Designing a minibinder against an Acinetobacter cobalamin B12-binding domain-containing protein

Target sequence: MKAIVCTIPSDSHSWNLVFMSLFLQDHGYDVVNLGACTPISSILQEIYRNRPDLILVSTVNGHGYIEGVDIAKKLKNNNATKNIKLVIGGKVGVSGDENIKHLEVLVNSGFDGVFIENSTSDGLNEFILFLESISKEINVA

Starting binder: SPASFSRKIIREILRRLVRIARALASGEDEEEIRSLLERLDEKLEAFREIMGDEFAEAYDFFRSLLQYLKAKASQ

This is the structural model for those sequences.
């Protein structure tokens, strides 16, 4: 199983990407981490170089519901890329109706999974269950 | 290089956090998980004292994630 780990163009955080890369490796993925401030063109270039089974957008700057939509629209409007599993996760701790609205926007844009942390959502645990559902096998070298 | 050394330590801490998150998801013993979290908490404070400012951003991420995992382990 192969995965891309990336973020949105405006997000300069890097340690969440390293954490998610290690997390996916522990679940049997070969991971390419594209680094902070990921241009959408870099995501496309890596897809064409080495087609992944999963693309994880990990963002913690609060702009994911805008820039994540741009990523999803670009990938889901392209026949070569629209069937790759695309997920977004990150930013902890905005309670109330704002989290629900962001979730709906992201799902409607075409993400196959949206995993956000707050006082009412167990995003990391749901992400683990999602990974297990899309892969029933330990990565075999 | 000093950056390579800091990155190795940060990756070690992240690997421990990954193992703890995995243990919570698999339903391992709460006492064992709490023990892992306490040892990691002590390690983070020790590294903060010796690593200086370049560890600061990574430390903020670690504290946020550790606090989340502690809350999950209390459930």
């Amino acid at each position: 199983m192969k995965a891309i780990v990336c973020t949105i163009p405006s997000d300069s955080h890097s340690w969440n990407l390293v954490f998610m890369s290690l997390f996916l490796q522990d679940h049997g993925y070969d991971v390419v981490n594209l680094g902070a401030c990921t241009p959408i063109s870099s995501i496309l270039q890596e897809i064409y170089r080495n087609r992944p089974d999963l693309i994880l957008v990990s963002t913690v700057n609060g702009h994911g519901y805008i820039e994540g939509v741009d990523i999803a629209k670009k990938l889901k409007n392209n026949n070569a890329t629209k069937n790759i599993k695309l997920v977004i996760g990150g930013k902890v701790g905005v309670s109330g109706d704002e989290n629900i609205k962001h979730l709906e926007v992201l799902v409607n844009s075409g993400f196959d999974g949206v995993f956000i942390e707050n006082s009412t959502s167990d995003g990391l645990n749901e992400f683990i269950l999602f990974l297990e559902s899309i892969s029933k096998e330990i990565n075999v070298a | 290089s000093p950056a390579s050394f800091s990155r190795k330590i940060i990756r070690e801490i992240l690997r421990r956090l990954v193992r703890i998150a995995r243990a919570l998801a698999s339903g391992e013993d709460e006492e064992e998980i709490r023990s892992l979290l306490e040892r990691l908490d002590e390690k983070l404070e020790a590294f903060r004292e010796i690593m200086g400012d370049e560890f600061a951003e990574a430390y903020d991420f670690f504290r946020s994630l550790l606090q989340y995992l502690k809350a999950k382990a209390s459930q």

Every structure and every change in binding described here is computed, and none has been measured.

Q: Binder R22, on helix 1, lies against target D26 and forms a salt bridge with it. What does R22->N do?

A: Predicted binding is far weaker, so the starting design remains the baseline. The variant has no reliable placement on the target. This spot probably prefers a long, positive side chain to a short, neutral one.

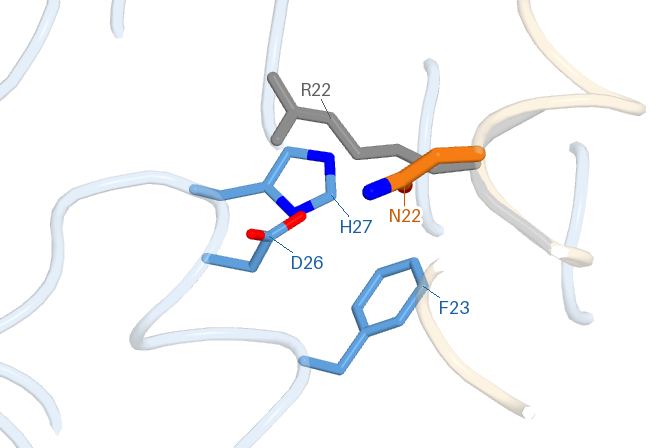
R22->N overlaid on the baseline pose near target F23, D26 and H27, with the old side chain gray, the new one orange and target residues blue. Each close-up shows one of several predicted models, with close polar atoms joined by dashes; the discussion ignores those that don't recur across predictions.

Q: Binder A58, on helix 3, rests against target W15. How does A58->R fare?

A: It comes out far behind in the prediction, with no clear binding pose. Arginine may simply be too large for the space beside the tryptophan.

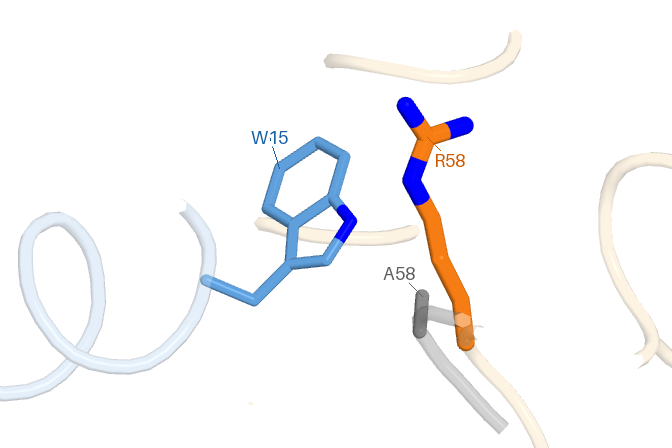
A58->R overlaid on the baseline pose beside target W15.

Q: Binder I10 touches target W15, binder F61 touches target W15, N16 and F19, and binder D41, on helix 2, has no lasting target contact. What follows from I10->V, D41->E and F61->Y together?

A: Predicted binding is weaker, and the baseline stays. V10 and Y61 keep the same partners and E41 gains none, so the contacts do not explain the loss.

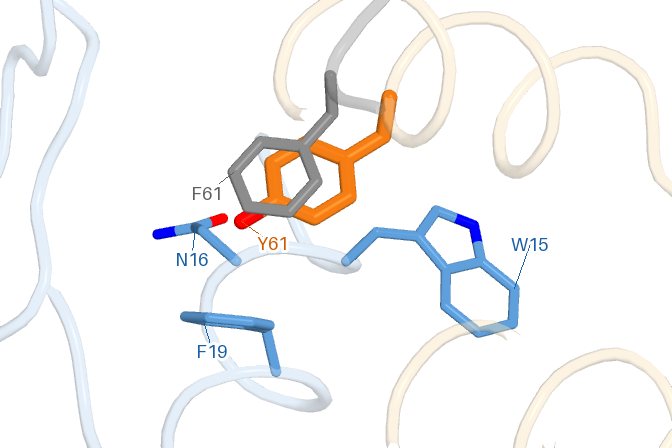
F61->Y with target W15, N16 and F19.

Q: Binder R11 grazes target V18 and L22, binder A21 grazes target F23, L124 and I128, and binder E57 grazes target H13 and W15. What about R11->L, A21->I and E57->L?

A: The variant falls far behind in the prediction and cannot be placed with confidence. All three swaps add hydrophobic surface, but their separate effects are unknown.

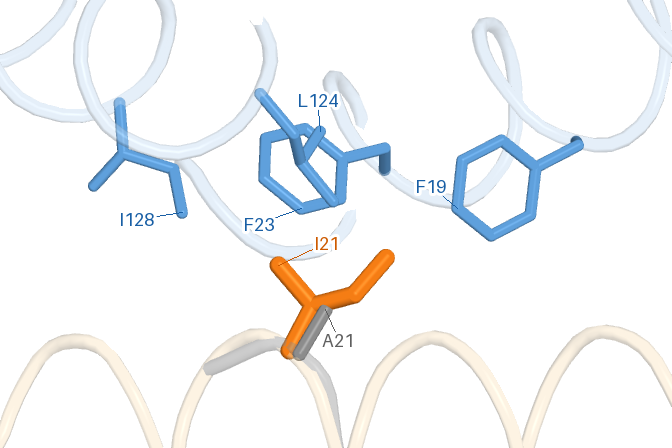
A21->I overlaid on the baseline pose among target F19, F23, L124 and I128.

Q: Binder R7, on helix 1, brushes target W15. Does R7->M make a difference?

A: Predicted binding is essentially unchanged, and the swap is not kept. Methionine makes no persistent contact, which suggests that arginine's light touch contributes little in this baseline.

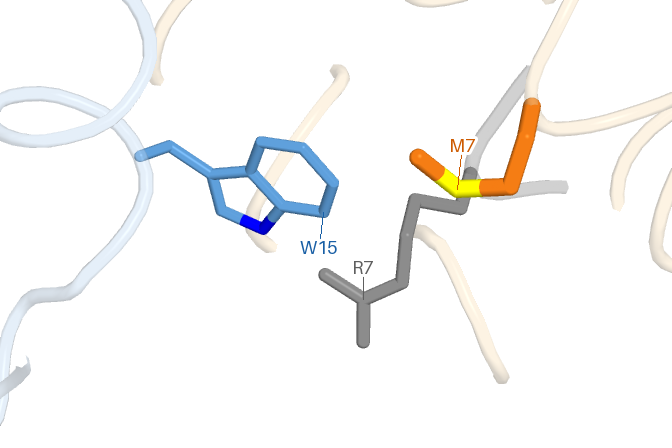
R7->M beside target W15.

Q: Binder E57, on helix 3, just reaches target H13 and W15. What happens with E57->F?

A: Predicted binding is much weaker, and no dependable pose emerges. A bulky ring may not fit here, or the acidic group may matter more than its faint contacts imply.

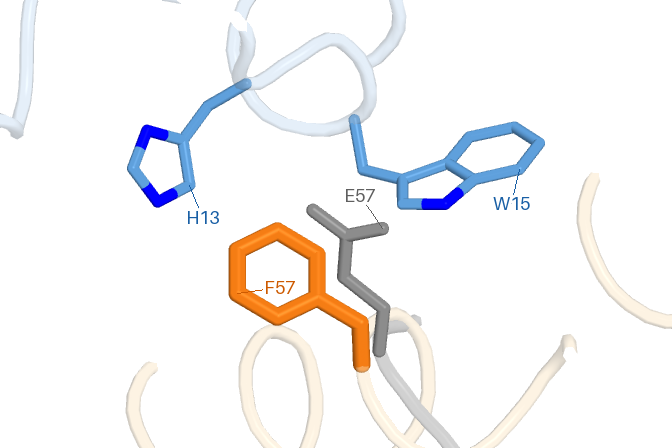
E57->F overlaid on the baseline pose near target H13 and W15.

Q: Binder F61, on helix 3, presses against target W15, N16 and F19. Where does F61->E land?

A: Far behind in the prediction, with its position on the target unresolved. The likely cost is trading an aromatic ring for a charge that must shed water to sit against a largely nonpolar patch.

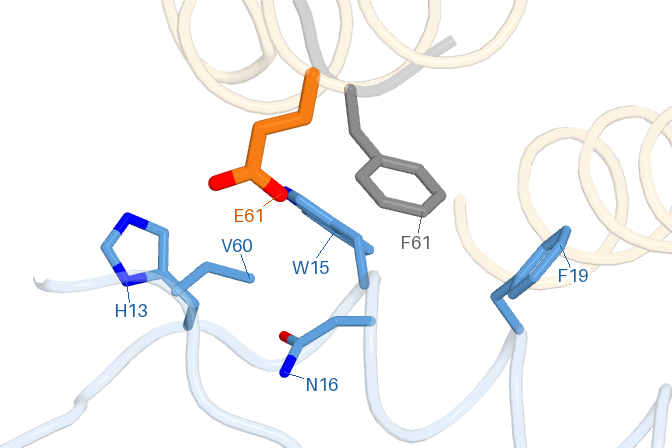
F61->E overlaid on the baseline pose, with target residues including W15, N16 and F19.

Q: Binder R22 pairs with target D26, binder F61 meets target W15, N16 and F19, and binder Y68 lies against target E117 and L124. What comes of R22->K, F61->Y and Y68->L?

A: The prediction is about level, so the baseline stays, although the variant sits differently. K22 now meets target I128, Y61 keeps its partners, and L68 touches target E117 and N118. Binder A25 reaches target N125, and binder K72 and Q75 hydrogen-bond to the backbone of target N118 and S119, respectively. Binder V18 loses target L22 and D26. The gains and losses appear to cancel.

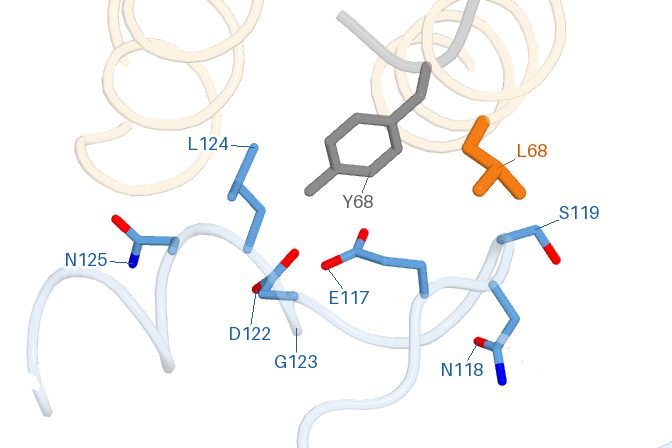
Y68->L with target residues including E117, N118 and L124.

Q: Binder R15 touches target L22, binder V18 nestles among target F19, L22, F23 and D26, and binder L65 touches target F19. How do R15->H, V18->N and L65->V do together?

A: Predicted binding is weaker and the pose is uncertain. A polar asparagine among mostly nonpolar neighbours is a plausible cause, though either of the other swaps could contribute.

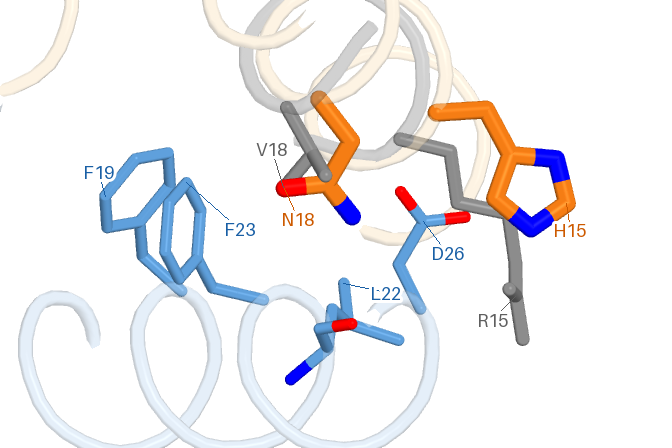
V18->N and R15->H overlaid on the baseline pose near target F19, L22, F23 and D26.

Q: Binder M51, on helix 2, makes no consistent contact with the target. What does M51->K do?

A: It comes out behind in the prediction, without a settled pose. Target contacts offer no explanation; perhaps the new charge disturbs the binder's own fold.

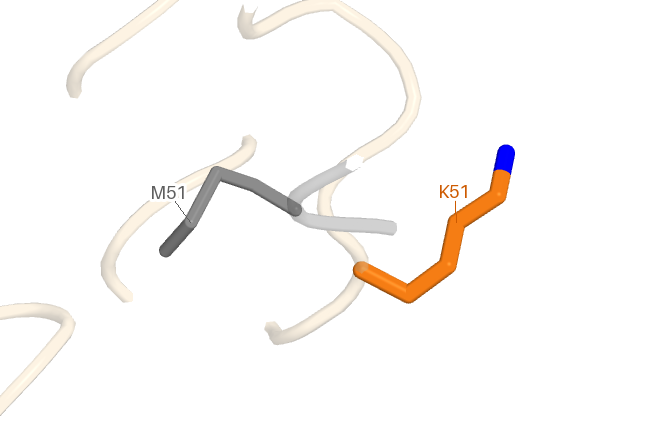
M51->K overlaid on the baseline pose, with no target residue near enough to draw.

Q: Binder R11, on helix 1, lightly touches target V18 and L22. How does R11->I compare?

A: Predicted binding is stronger, and this variant becomes the baseline. I11 skims target W15, V18 and L22, while binder R7 now settles against target W15. A compact hydrophobic side chain probably suits this nonpolar surface better than a charged one. The earlier leucine here came with other swaps, so it offers no direct comparison.

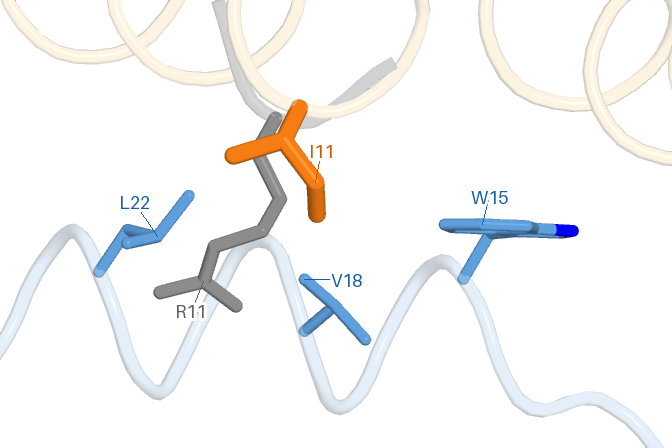
R11->I with target W15, V18 and L22.

Q: In this baseline, binder I10 on helix 1 still rests on target W15. What is the effect of I10->V alone?

A: The variant comes out behind in the prediction, so isoleucine stays. Valine still touches target W15, but with one carbon fewer it probably fits less snugly. This may also account for some of the earlier loss involving I10->V.

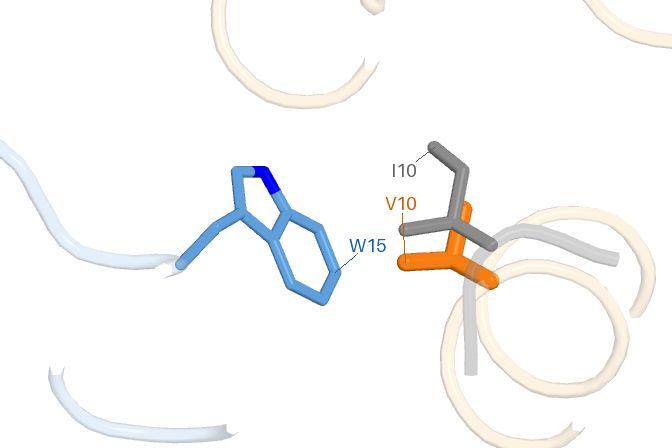
I10->V beside target W15.

Q: Binder V18 sits among target F19, L22, F23 and D26. Binder R22 now touches target F23, salt-bridges to D26 and hydrogen-bonds to H27, and binder K72 pairs with target D122. What about V18->W, R22->Q and K72->R?

A: Predicted binding is far weaker, with no trustworthy pose. Tryptophan may overfill the valine's space, and glutamine cannot form a salt bridge, but no single swap can be blamed.

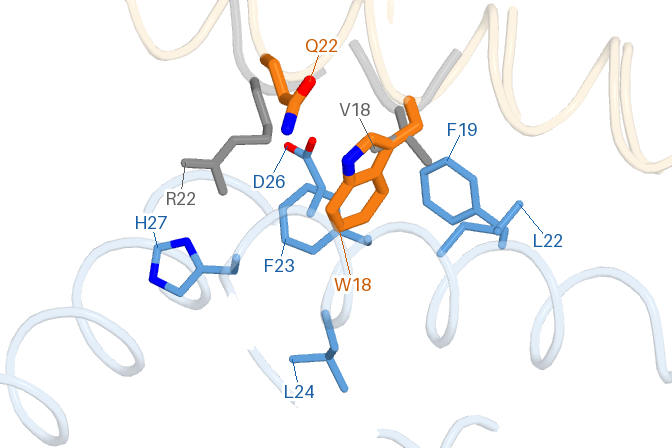
V18->W and R22->Q overlaid on the baseline pose, with target residues including F19, L22, F23, D26 and H27.

Q: Binder R22 has those same ties to target F23, D26 and H27. What does R22->K do by itself?

A: It comes out ahead in the prediction and joins I11 in the baseline. Lysine keeps the salt bridge to target D26 and the hydrogen bond to H27, and adds one to the backbone of F23, while binder A25 loses touch with target I128. Its smaller charged tip may fit these partners more neatly. The earlier, level variant with this swap had other changes and a shifted pose.

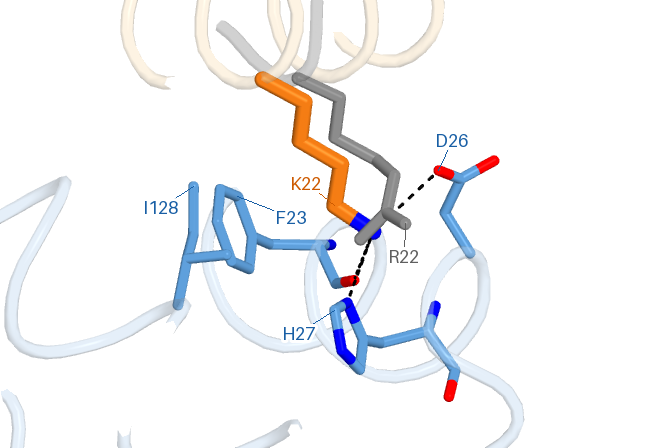
R22->K with target F23, D26, H27 and I128.

Q: Binder A21, on helix 1, makes glancing contact with target L124. How does A21->G turn out?

A: Predicted binding is weaker, and the swap is dropped. Glycine still grazes target L124, while binder K22 leans onto target H27 and loses its bond to the F23 backbone. Glycine's flexibility may loosen the helix that positions the lysine.

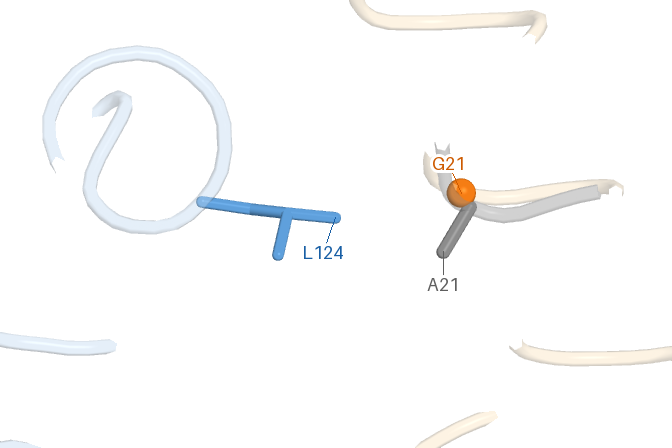
A21->G beside target L124.

Q: Binder A21 brushes target L124, binder E57 now brushes target S14 and W15, and binder F62, on helix 3, has no regular target contact. What do A21->S, E57->D and F62->M bring?

A: Predicted binding is stronger, and all three enter the baseline. S21 sits against target L124, D57 touches and hydrogen-bonds to target W15, and M62 still lacks a lasting contact. Binder F55, in a loop, also comes to rest on target W15. The shorter acid may be better placed to accept a hydrogen bond, but the credit belongs to the set.

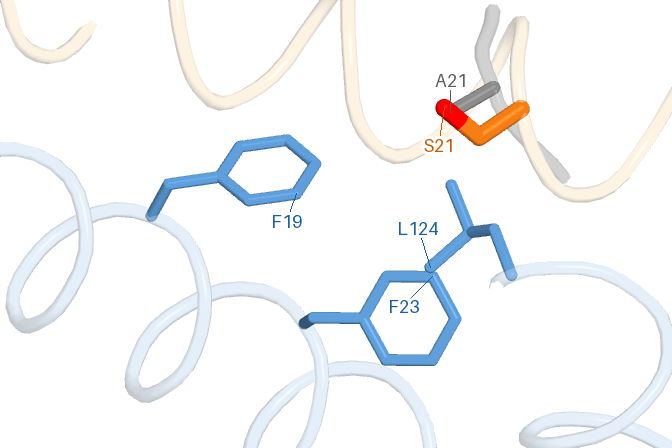
A21->S with target F19, F23 and L124.

This variant is the best overall. It carries R11->I, A21->S, R22->K, E57->D and F62->M, its interface is modelled with confidence, and its predicted binding is far stronger than that of the starting design.

Final binder: SPASFSRKIIIEILRRLVRISKALASGEDEEEIRSLLERLDEKLEAFREIMGDEFADAYDFMRSLLQYLKAKASQ

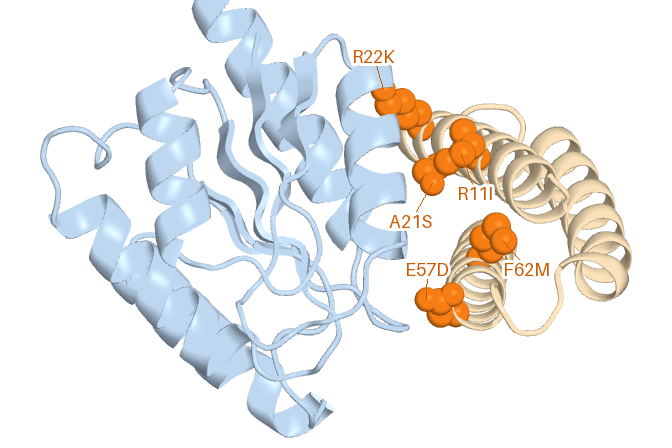
The final complex, with the target pale blue, the binder pale orange and side chains that differ from the start as orange spheres.

The predictions favor close nonpolar packing over the target helix bearing W15, V18, F19, L22 and F23. Binder I10, I11, L14 and V18 supply it from helix 1, and A58, F61 and L65 from helix 3. Single swaps support isoleucine at binder positions 10 and 11, a small residue at 58 and an aromatic ring at 61.

Around that patch they favor well-placed polar groups. Lysine does best among the residues tried at binder position 22, engaging target D26 and H27, and binder R19 also pairs with target D26 in the final model. Binder D57 beside target W15 and binder S21 beside target L124 are supported only as part of a combination.

The predictions argue against arginine at binder position 58, glutamate at 61, phenylalanine at 57, asparagine at 22 and glycine at 21. Even away from the interface, a new charge such as lysine at 51 can weaken predicted binding.